# A nanobody against a Bifidobacterium tail assembly chaperone

An aspartate stands out from a helix of the target, a tail assembly chaperone from Bifidobacterium, with polar side chains of a nanobody gathered around it. From there the site runs across nonpolar helical surface to a loop near the start of the chain. Every structure and every change in binding described here comes from a computer model that judges predicted interfaces, and none has been measured.

The target, possibly one domain of the full protein: MTAKKNDTETPKKEFPETFGQLVEEYPELKGLPELVPARDFNAEQSADFTVLLTLLDTQMPGLDAKDDPMDAALLVARVVSISNDFYKGLAKDEKAYEQWATGRDGNVLFSAFLALSMFYRVELGKSEASRTPTETARSN

The starting nanobody: EVQLVESGGGVVQPGGSLRLSCVASRINFPLAWMAWYRQTPGNQRDWLATISFTGGTSYADSVKGRFTVSRDNAKNTVYLQMNSLRPEDTALYYCRDSRTGYWGQGTLVTVSS

A model of the two together, with the target as the first chain:
Amino acid sequence: MTAKKNDTETPKKEFPETFGQLVEEYPELKGLPELVPARDFNAEQSADFTVLLTLLDTQMPGLDAKDDPMDAALLVARVVSISNDFYKGLAKDEKAYEQWATGRDGNVLFSAFLALSMFYRVELGKSEASRTPTETARSN
Amino acid sequence: EVQLVESGGGVVQPGGSLRLSCVASRINFPLAWMAWYRQTPGNQRDWLATISFTGGTSYADSVKGRFTVSRDNAKNTVYLQMNSLRPEDTALYYCRDSRTGYWGQGTLVTVSS
Repeated sequence: MTAKKNDTETPKKEFPETFGQLVEEYPELKGLPELVPARDFNAEQSADFTVLLTLLDTQMPGLDAKDDPMDAALLVARVVSISNDFYKGLAKDEKAYEQWATGRDGNVLFSAFLALSMFYRVELGKSEASRTPTETARSN
Repeated sequence: EVQLVESGGGVVQPGGSLRLSCVASRINFPLAWMAWYRQTPGNQRDWLATISFTGGTSYADSVKGRFTVSRDNAKNTVYLQMNSLRPEDTALYYCRDSRTGYWGQGTLVTVSS
């Protein structure tokens, strides 16, 4: 529902650049407590996020080759489980996060985690790009 | 309702190239993973390529190295670049929203001298 307003030929803006904009586009994220931002990922969080994206990039596309509804359902469940573990680990208030995640439809959580994963991928890419030596003359 | 519209099909000689487009509406395109299939008369649709929402790609062996799938989220569009086309590539080409199962109407590609 949430991202359908501008699904015709009208001009499109880029993917949401702030968390507020993200929640406006994907209301399944309403009430999500504060998470560690992409710029503040430690090395383990960056590595764990790479694993999550790899799951999404390799396992989800493989479903077309198999075309099996049960395999699709099991993979969605795995994505939700792995995503929940990752984003719970980013939560600054774990109890608030668990409350947000409790009693939710699995498909709603799947949608929420896809939106979060895209948001963080974009934000981490911006953080990485800002470290290009040719953009600044600084060191130390 | 979801609408997927393919275009760019046509007649091309063997060894030629075509670029197919699929414009999507009423789907959450930035989060979608999109696939290309093709179908010849009397046969089931064959999967060719899929692109994830992060840009990761997967290809069937029959087209690997010749076909490239890409996406432009700003235009809600997925592309199939087809190079080194062969007569056996003659088919009706479909895009699909892989998560929801919706199909486009197809665009015809004919590879013929």

That aspartate is the target's D64. Numbering is sequential along each chain and follows no antibody scheme. All changes are in the binder. Each mutant is made from, and compared with, the best design so far, called the reference.

## CDR1 and its surroundings

Q: What happens when L31D puts an aspartate in CDR1?

A: The mutant comes out behind in the prediction and is dropped. In the reference, the binder's L31 rests against the target's Y26, L114, A115 and M118, a largely nonpolar patch. With aspartate, the model cannot place the nanobody reliably. A carboxylate would have to shed water to enter this patch, probably with little in return.

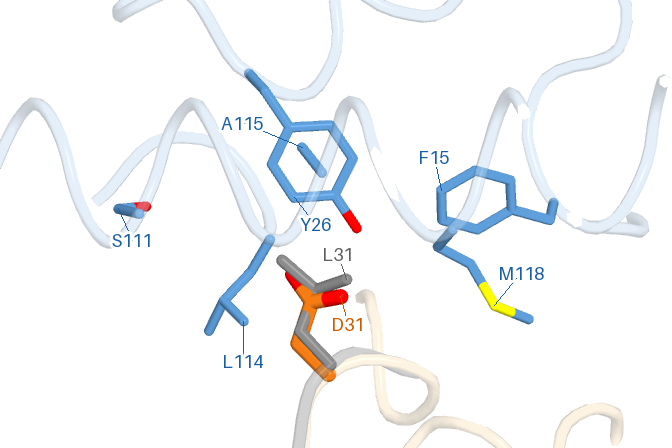
L31D laid onto the reference pose near the target's Y26, L114, A115 and M118, with the old side chain gray, the new one orange and target residues blue. These views use one predicted model apiece and draw its polar contacts as dashes; some don't hold up in repeat predictions, and the text doesn't count them.

Q: How does L31V fare together with N28D, also in CDR1?

A: The prediction puts the pair behind, and no dependable pose emerges. The binder's N28 lies against the target's Y26 and hydrogen-bonds to it. Aspartate keeps that shape but adds a charge and cannot donate a hydrogen bond, while valine at 31 stays nonpolar but has less reach than leucine. Either change could be responsible, and neither is kept.

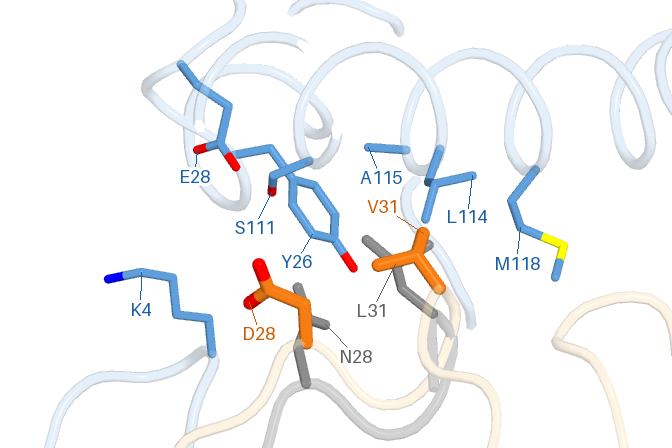
L31V and N28D, with the target's Y26, E28, L114, A115 and M118.

Q: What about two positive charges, L31K in CDR1 and T50R in CDR2?

A: This mutant also comes out behind, so the reference stays. Lysine brings a charge to the patch that leucine covers. Arginine replaces the binder's compact T50, which touches the target's P61 and hydrogen-bonds to its D64. Arginine might pair with D64 in principle, but it needs much more room. The modelled pose is uncertain, and the two effects cannot be separated.

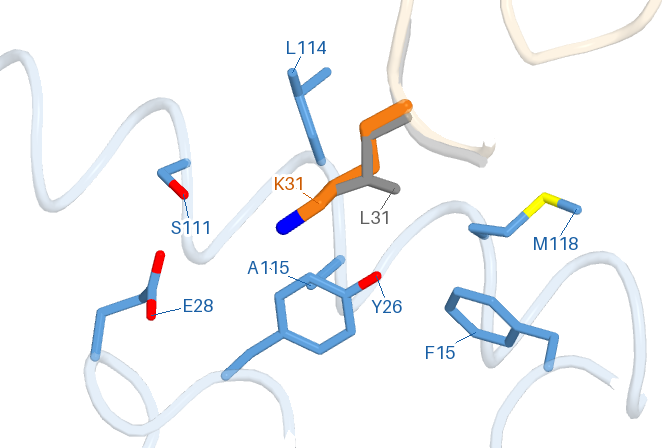
L31K laid onto the reference pose, with the target's F15, Y26, L114, A115 and M118.

## Aromatic contacts and their neighbours

Q: What does F53A, in CDR2, do?

A: It lands behind the reference in the prediction and is set aside. The binder's F53 covers the target's L56, L114 and M118. Alanine leaves only a methyl group, and the complex no longer has a trustworthy pose. The likely cost is the nonpolar surface that the ring buried.

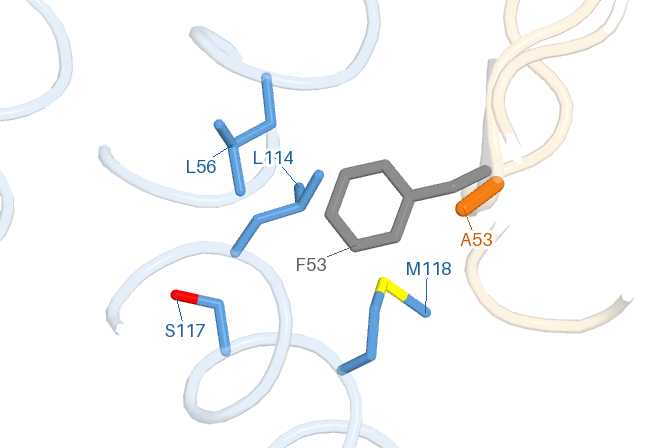
F53A beside the target's L56, L114 and M118.

Q: And W33H, which trades one ring for another in CDR1?

A: Histidine comes out behind in the prediction, so tryptophan remains. The binder's W33 leans on the target's M60 and F110, both well suited to a broad, greasy ring. Histidine is smaller and more polar, which may be why the model finds no firm placement for this mutant.

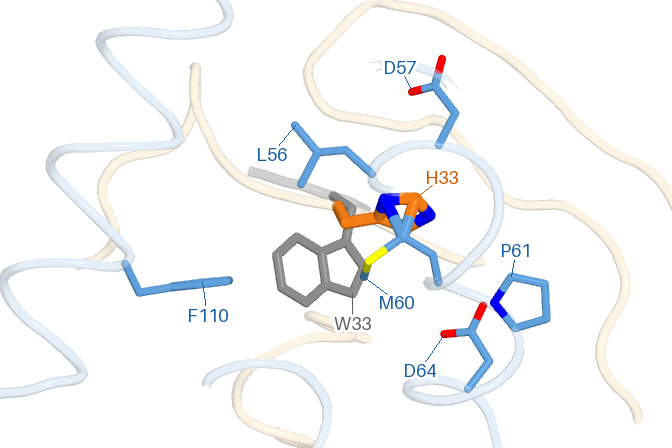
W33H, with the target's L56, M60, P61 and F110.

Q: How does R99I, in CDR3, compare?

A: It falls behind in the prediction and is not kept. The binder's R99 only grazes the target's F110, and isoleucine might seem a natural partner for a phenyl ring. Yet the mutant has no reliable pose. So light a contact does not explain the result.

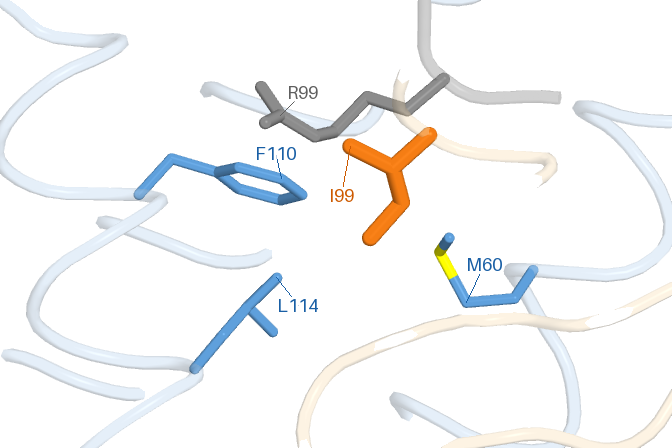
R99I near the target's M60, F110 and L114.

Q: What follows from adding a hydroxyl in CDR2 with F53Y?

A: The two designs come out about level in the prediction, and the reference keeps its phenylalanine. Tyrosine meets the same target residues, L56, L114 and M118. The ring seems to do the same work, while the hydroxyl gains no evident partner.

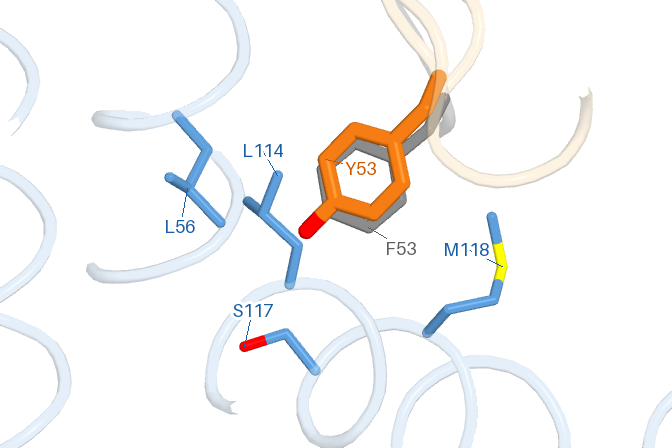
F53Y against the target's L56, L114 and M118.

Q: What does N28V do in CDR1?

A: The prediction places it behind, and asparagine stays. A valine side chain cannot make the hydrogen bond that the binder's N28 forms with the target's Y26, and the modelled pose becomes uncertain. Because this change comes alone, it suggests that the amide itself is useful here.

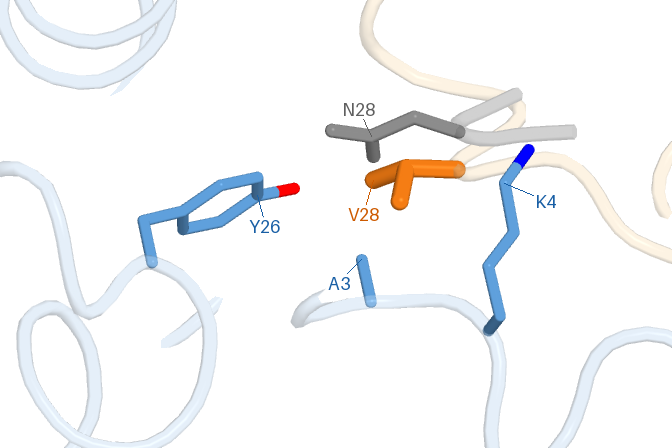
N28V laid onto the reference pose, with the target's A3, K4 and Y26.

## Around the target's aspartates

Q: How does T54I, in CDR2, turn out?

A: It comes out ahead in the prediction and becomes the reference. The binder's T54 hydrogen-bonds to the target's D57, and it both touches the target's R121 and forms a backbone hydrogen bond with it. Isoleucine gives up those bonds and nestles against the target's L53, D57 and R121.

Elsewhere, the backbone of the binder's G56 now hydrogen-bonds to the target's D57, and the binder's framework Y37 bonds to the backbone of the target's D64. The added nonpolar contact and the new bonds plausibly outweigh the loss. Charged residues have carbon stems, and those can be useful packing surfaces too.

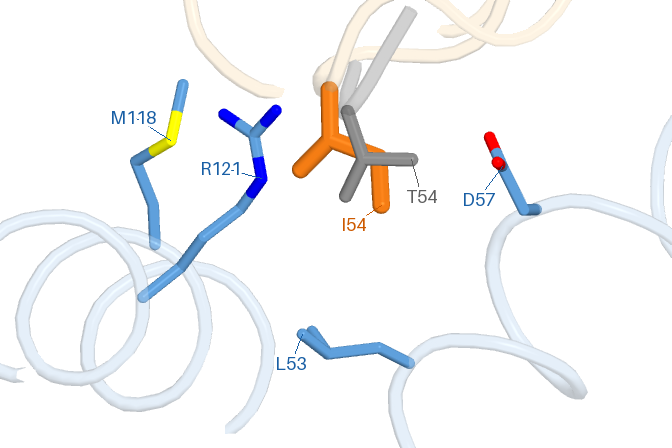
T54I among the target's L53, D57, M118 and R121.

Q: What comes of A35R in CDR1 combined with R96K in CDR3?

A: The pair comes out far behind in the prediction and is discarded. In the current reference, the binder's A35 just brushes the target's D64, while the binder's R96 forms salt bridges with the target's D64 and D67. The mutant cannot be placed with confidence. Arginine at 35 may crowd the space, or lysine may fail to reproduce arginine's broad, forked grip. This mutant cannot tell us which.

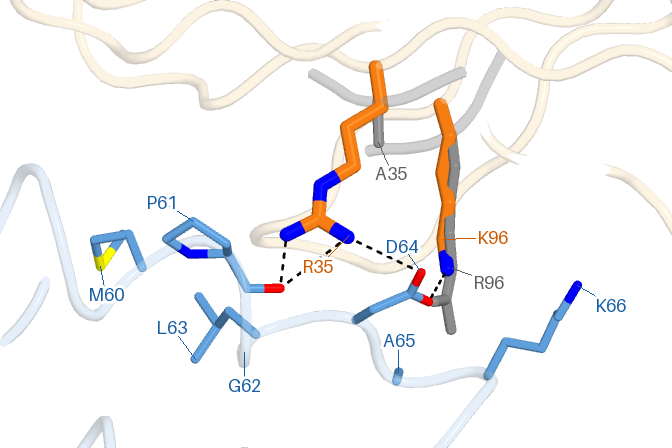
A35R and R96K, with the target's M60, P61, D64 and A65.

Q: What about L31E in CDR1 with G56N in CDR2?

A: Far behind is where the prediction puts this mutant, so neither change survives. The binder's L31 now touches the target's F15 as well as its earlier partners, and glutamate puts a charge in that nonpolar setting. Asparagine replaces the glycine whose backbone bonds to the target's D57, and it may restrict the turn. No convincing pose results. The outcome fits L31D, but either change could account for the size of the loss.

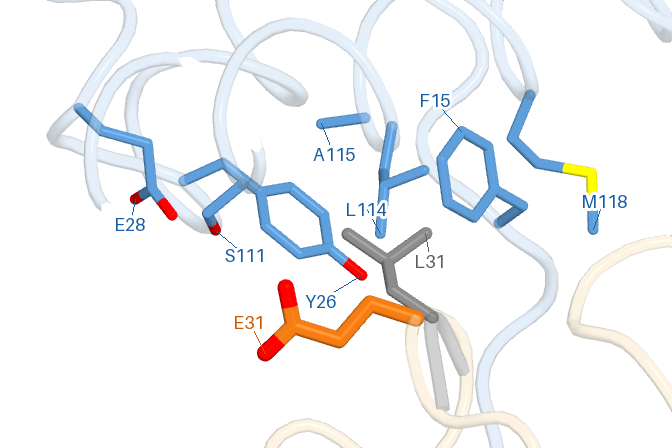
L31E laid onto the reference pose, with the target's F15, Y26, L114, A115 and M118.

## CDR2 and the target's N-terminal loop

Q: What happens when F53L replaces the CDR2 ring with a branched chain?

A: Leucine comes out ahead in the prediction and joins T54I in the reference. It keeps phenylalanine's contacts with the target's L56 and M118 but loses the one with L114, so the contacts alone do not explain the gain. Taken with the alanine and tyrosine mutants, the result suggests that this position needs nonpolar bulk but not a ring. Leucine may simply fit more comfortably.

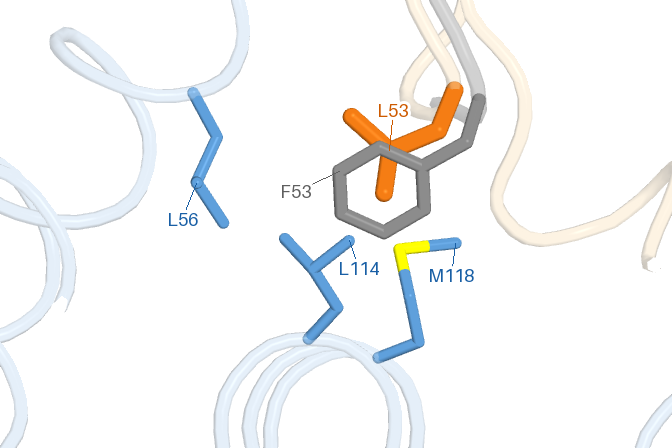
F53L beside the target's L56, L114 and M118.

Q: How do R26N and P30F, both in CDR1, fare together?

A: The prediction puts them ahead, and both are carried forward. The binder's position 26 has no lasting contact with the target as either arginine or asparagine. At position 30, proline touches only the target's F15, whereas phenylalanine spreads along its K13, E14 and F15. That wider contact is a tempting explanation, but neither change is tried alone, so the credit belongs to the pair.

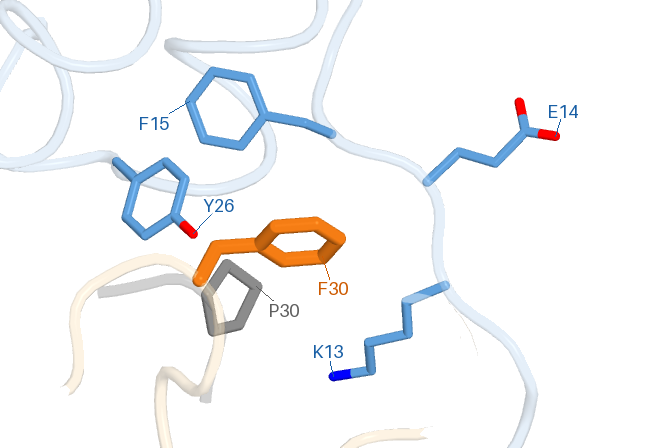
P30F along the target's K13, E14 and F15, with Y26 also drawn.

Q: What is the effect of removing a CDR2 side chain with S58G?

A: The mutant comes out ahead in the prediction and takes over as the reference. The binder's S58 sits against the target's P61, which glycine scarcely reaches. Other contacts appear, however: the binder's W47 meets the target's P61, its T50 meets the target's M60, and its I54 meets the target's M118. Losing the side chain may let the neighbouring residues settle closer.

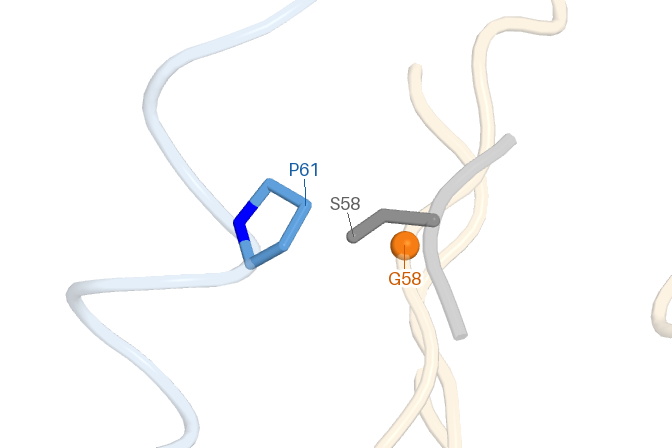
S58G next to the target's P61.

Q: And what does the binder change L53R do in CDR2?

A: It comes out far behind in the prediction, and leucine is retained. The binder's L53 lies against the target's L56 and M118, while the arginine mutant has no credible pose. Arginine has bulk, but its charged tip probably finds no compensation on this greasy surface.

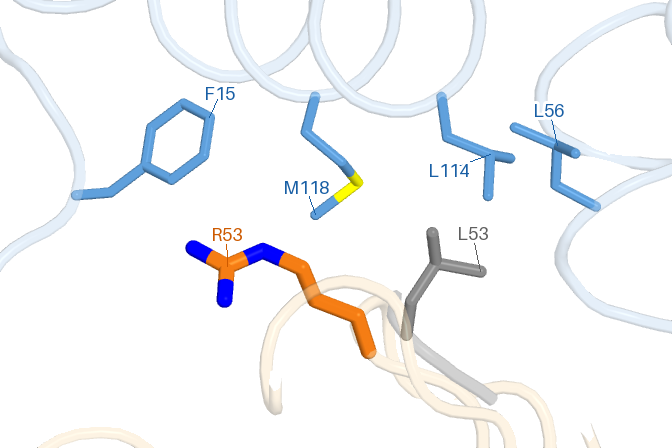
L53R laid onto the reference pose, with the target's F15, L56, L114 and M118.

## The whole interface

The best design overall carries R26N, P30F, F53L, T54I and S58G. It comes out far ahead of the starting nanobody in the prediction, and its interface is modelled with confidence.

Its sequence: EVQLVESGGGVVQPGGSLRLSCVASNINFFLAWMAWYRQTPGNQRDWLATISLIGGTGYADSVKGRFTVSRDNAKNTVYLQMNSLRPEDTALYYCRDSRTGYWGQGTLVTVSS

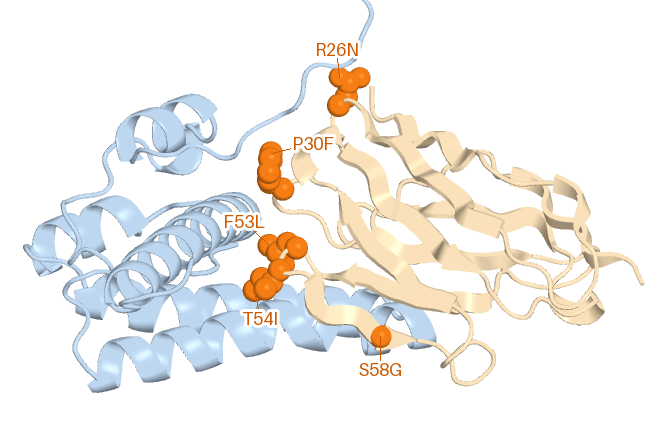
The final complex, with the target pale blue, the binder pale orange and the side chains that differ from the start as orange spheres.

The predictions favor nonpolar cover for the target's helices. That means leucine at binder position 31 against the target's Y26, L114, A115 and M118, and tryptophan at 33 against its L56, M60, F110 and L114. In CDR2, they prefer leucine at 53 against the target's L56 and M118, isoleucine at 54 reaching its L53 and R121, and glycine at 58 near its P61. Phenylalanine at 30 suits the target's K13 to F15 loop, though it is tested only alongside asparagine at 26.

Polar partners surround this core in the favored model. The binder's N28 bonds to the target's Y26, its S52 and G56 backbone to the target's D57, and its Y37, T50 and S98 to the target's D64. The binder's R96 pairs with the target's D67, and R99, which now lies along the target's F110 and L114, is worth keeping.

The predictions argue against a charge at binder position 31 or 53, a very small side chain at 53, histidine at 33, valine at 28 and isoleucine at 99. They also counsel caution about adding arginines near the target's D64, although those appear only in paired changes.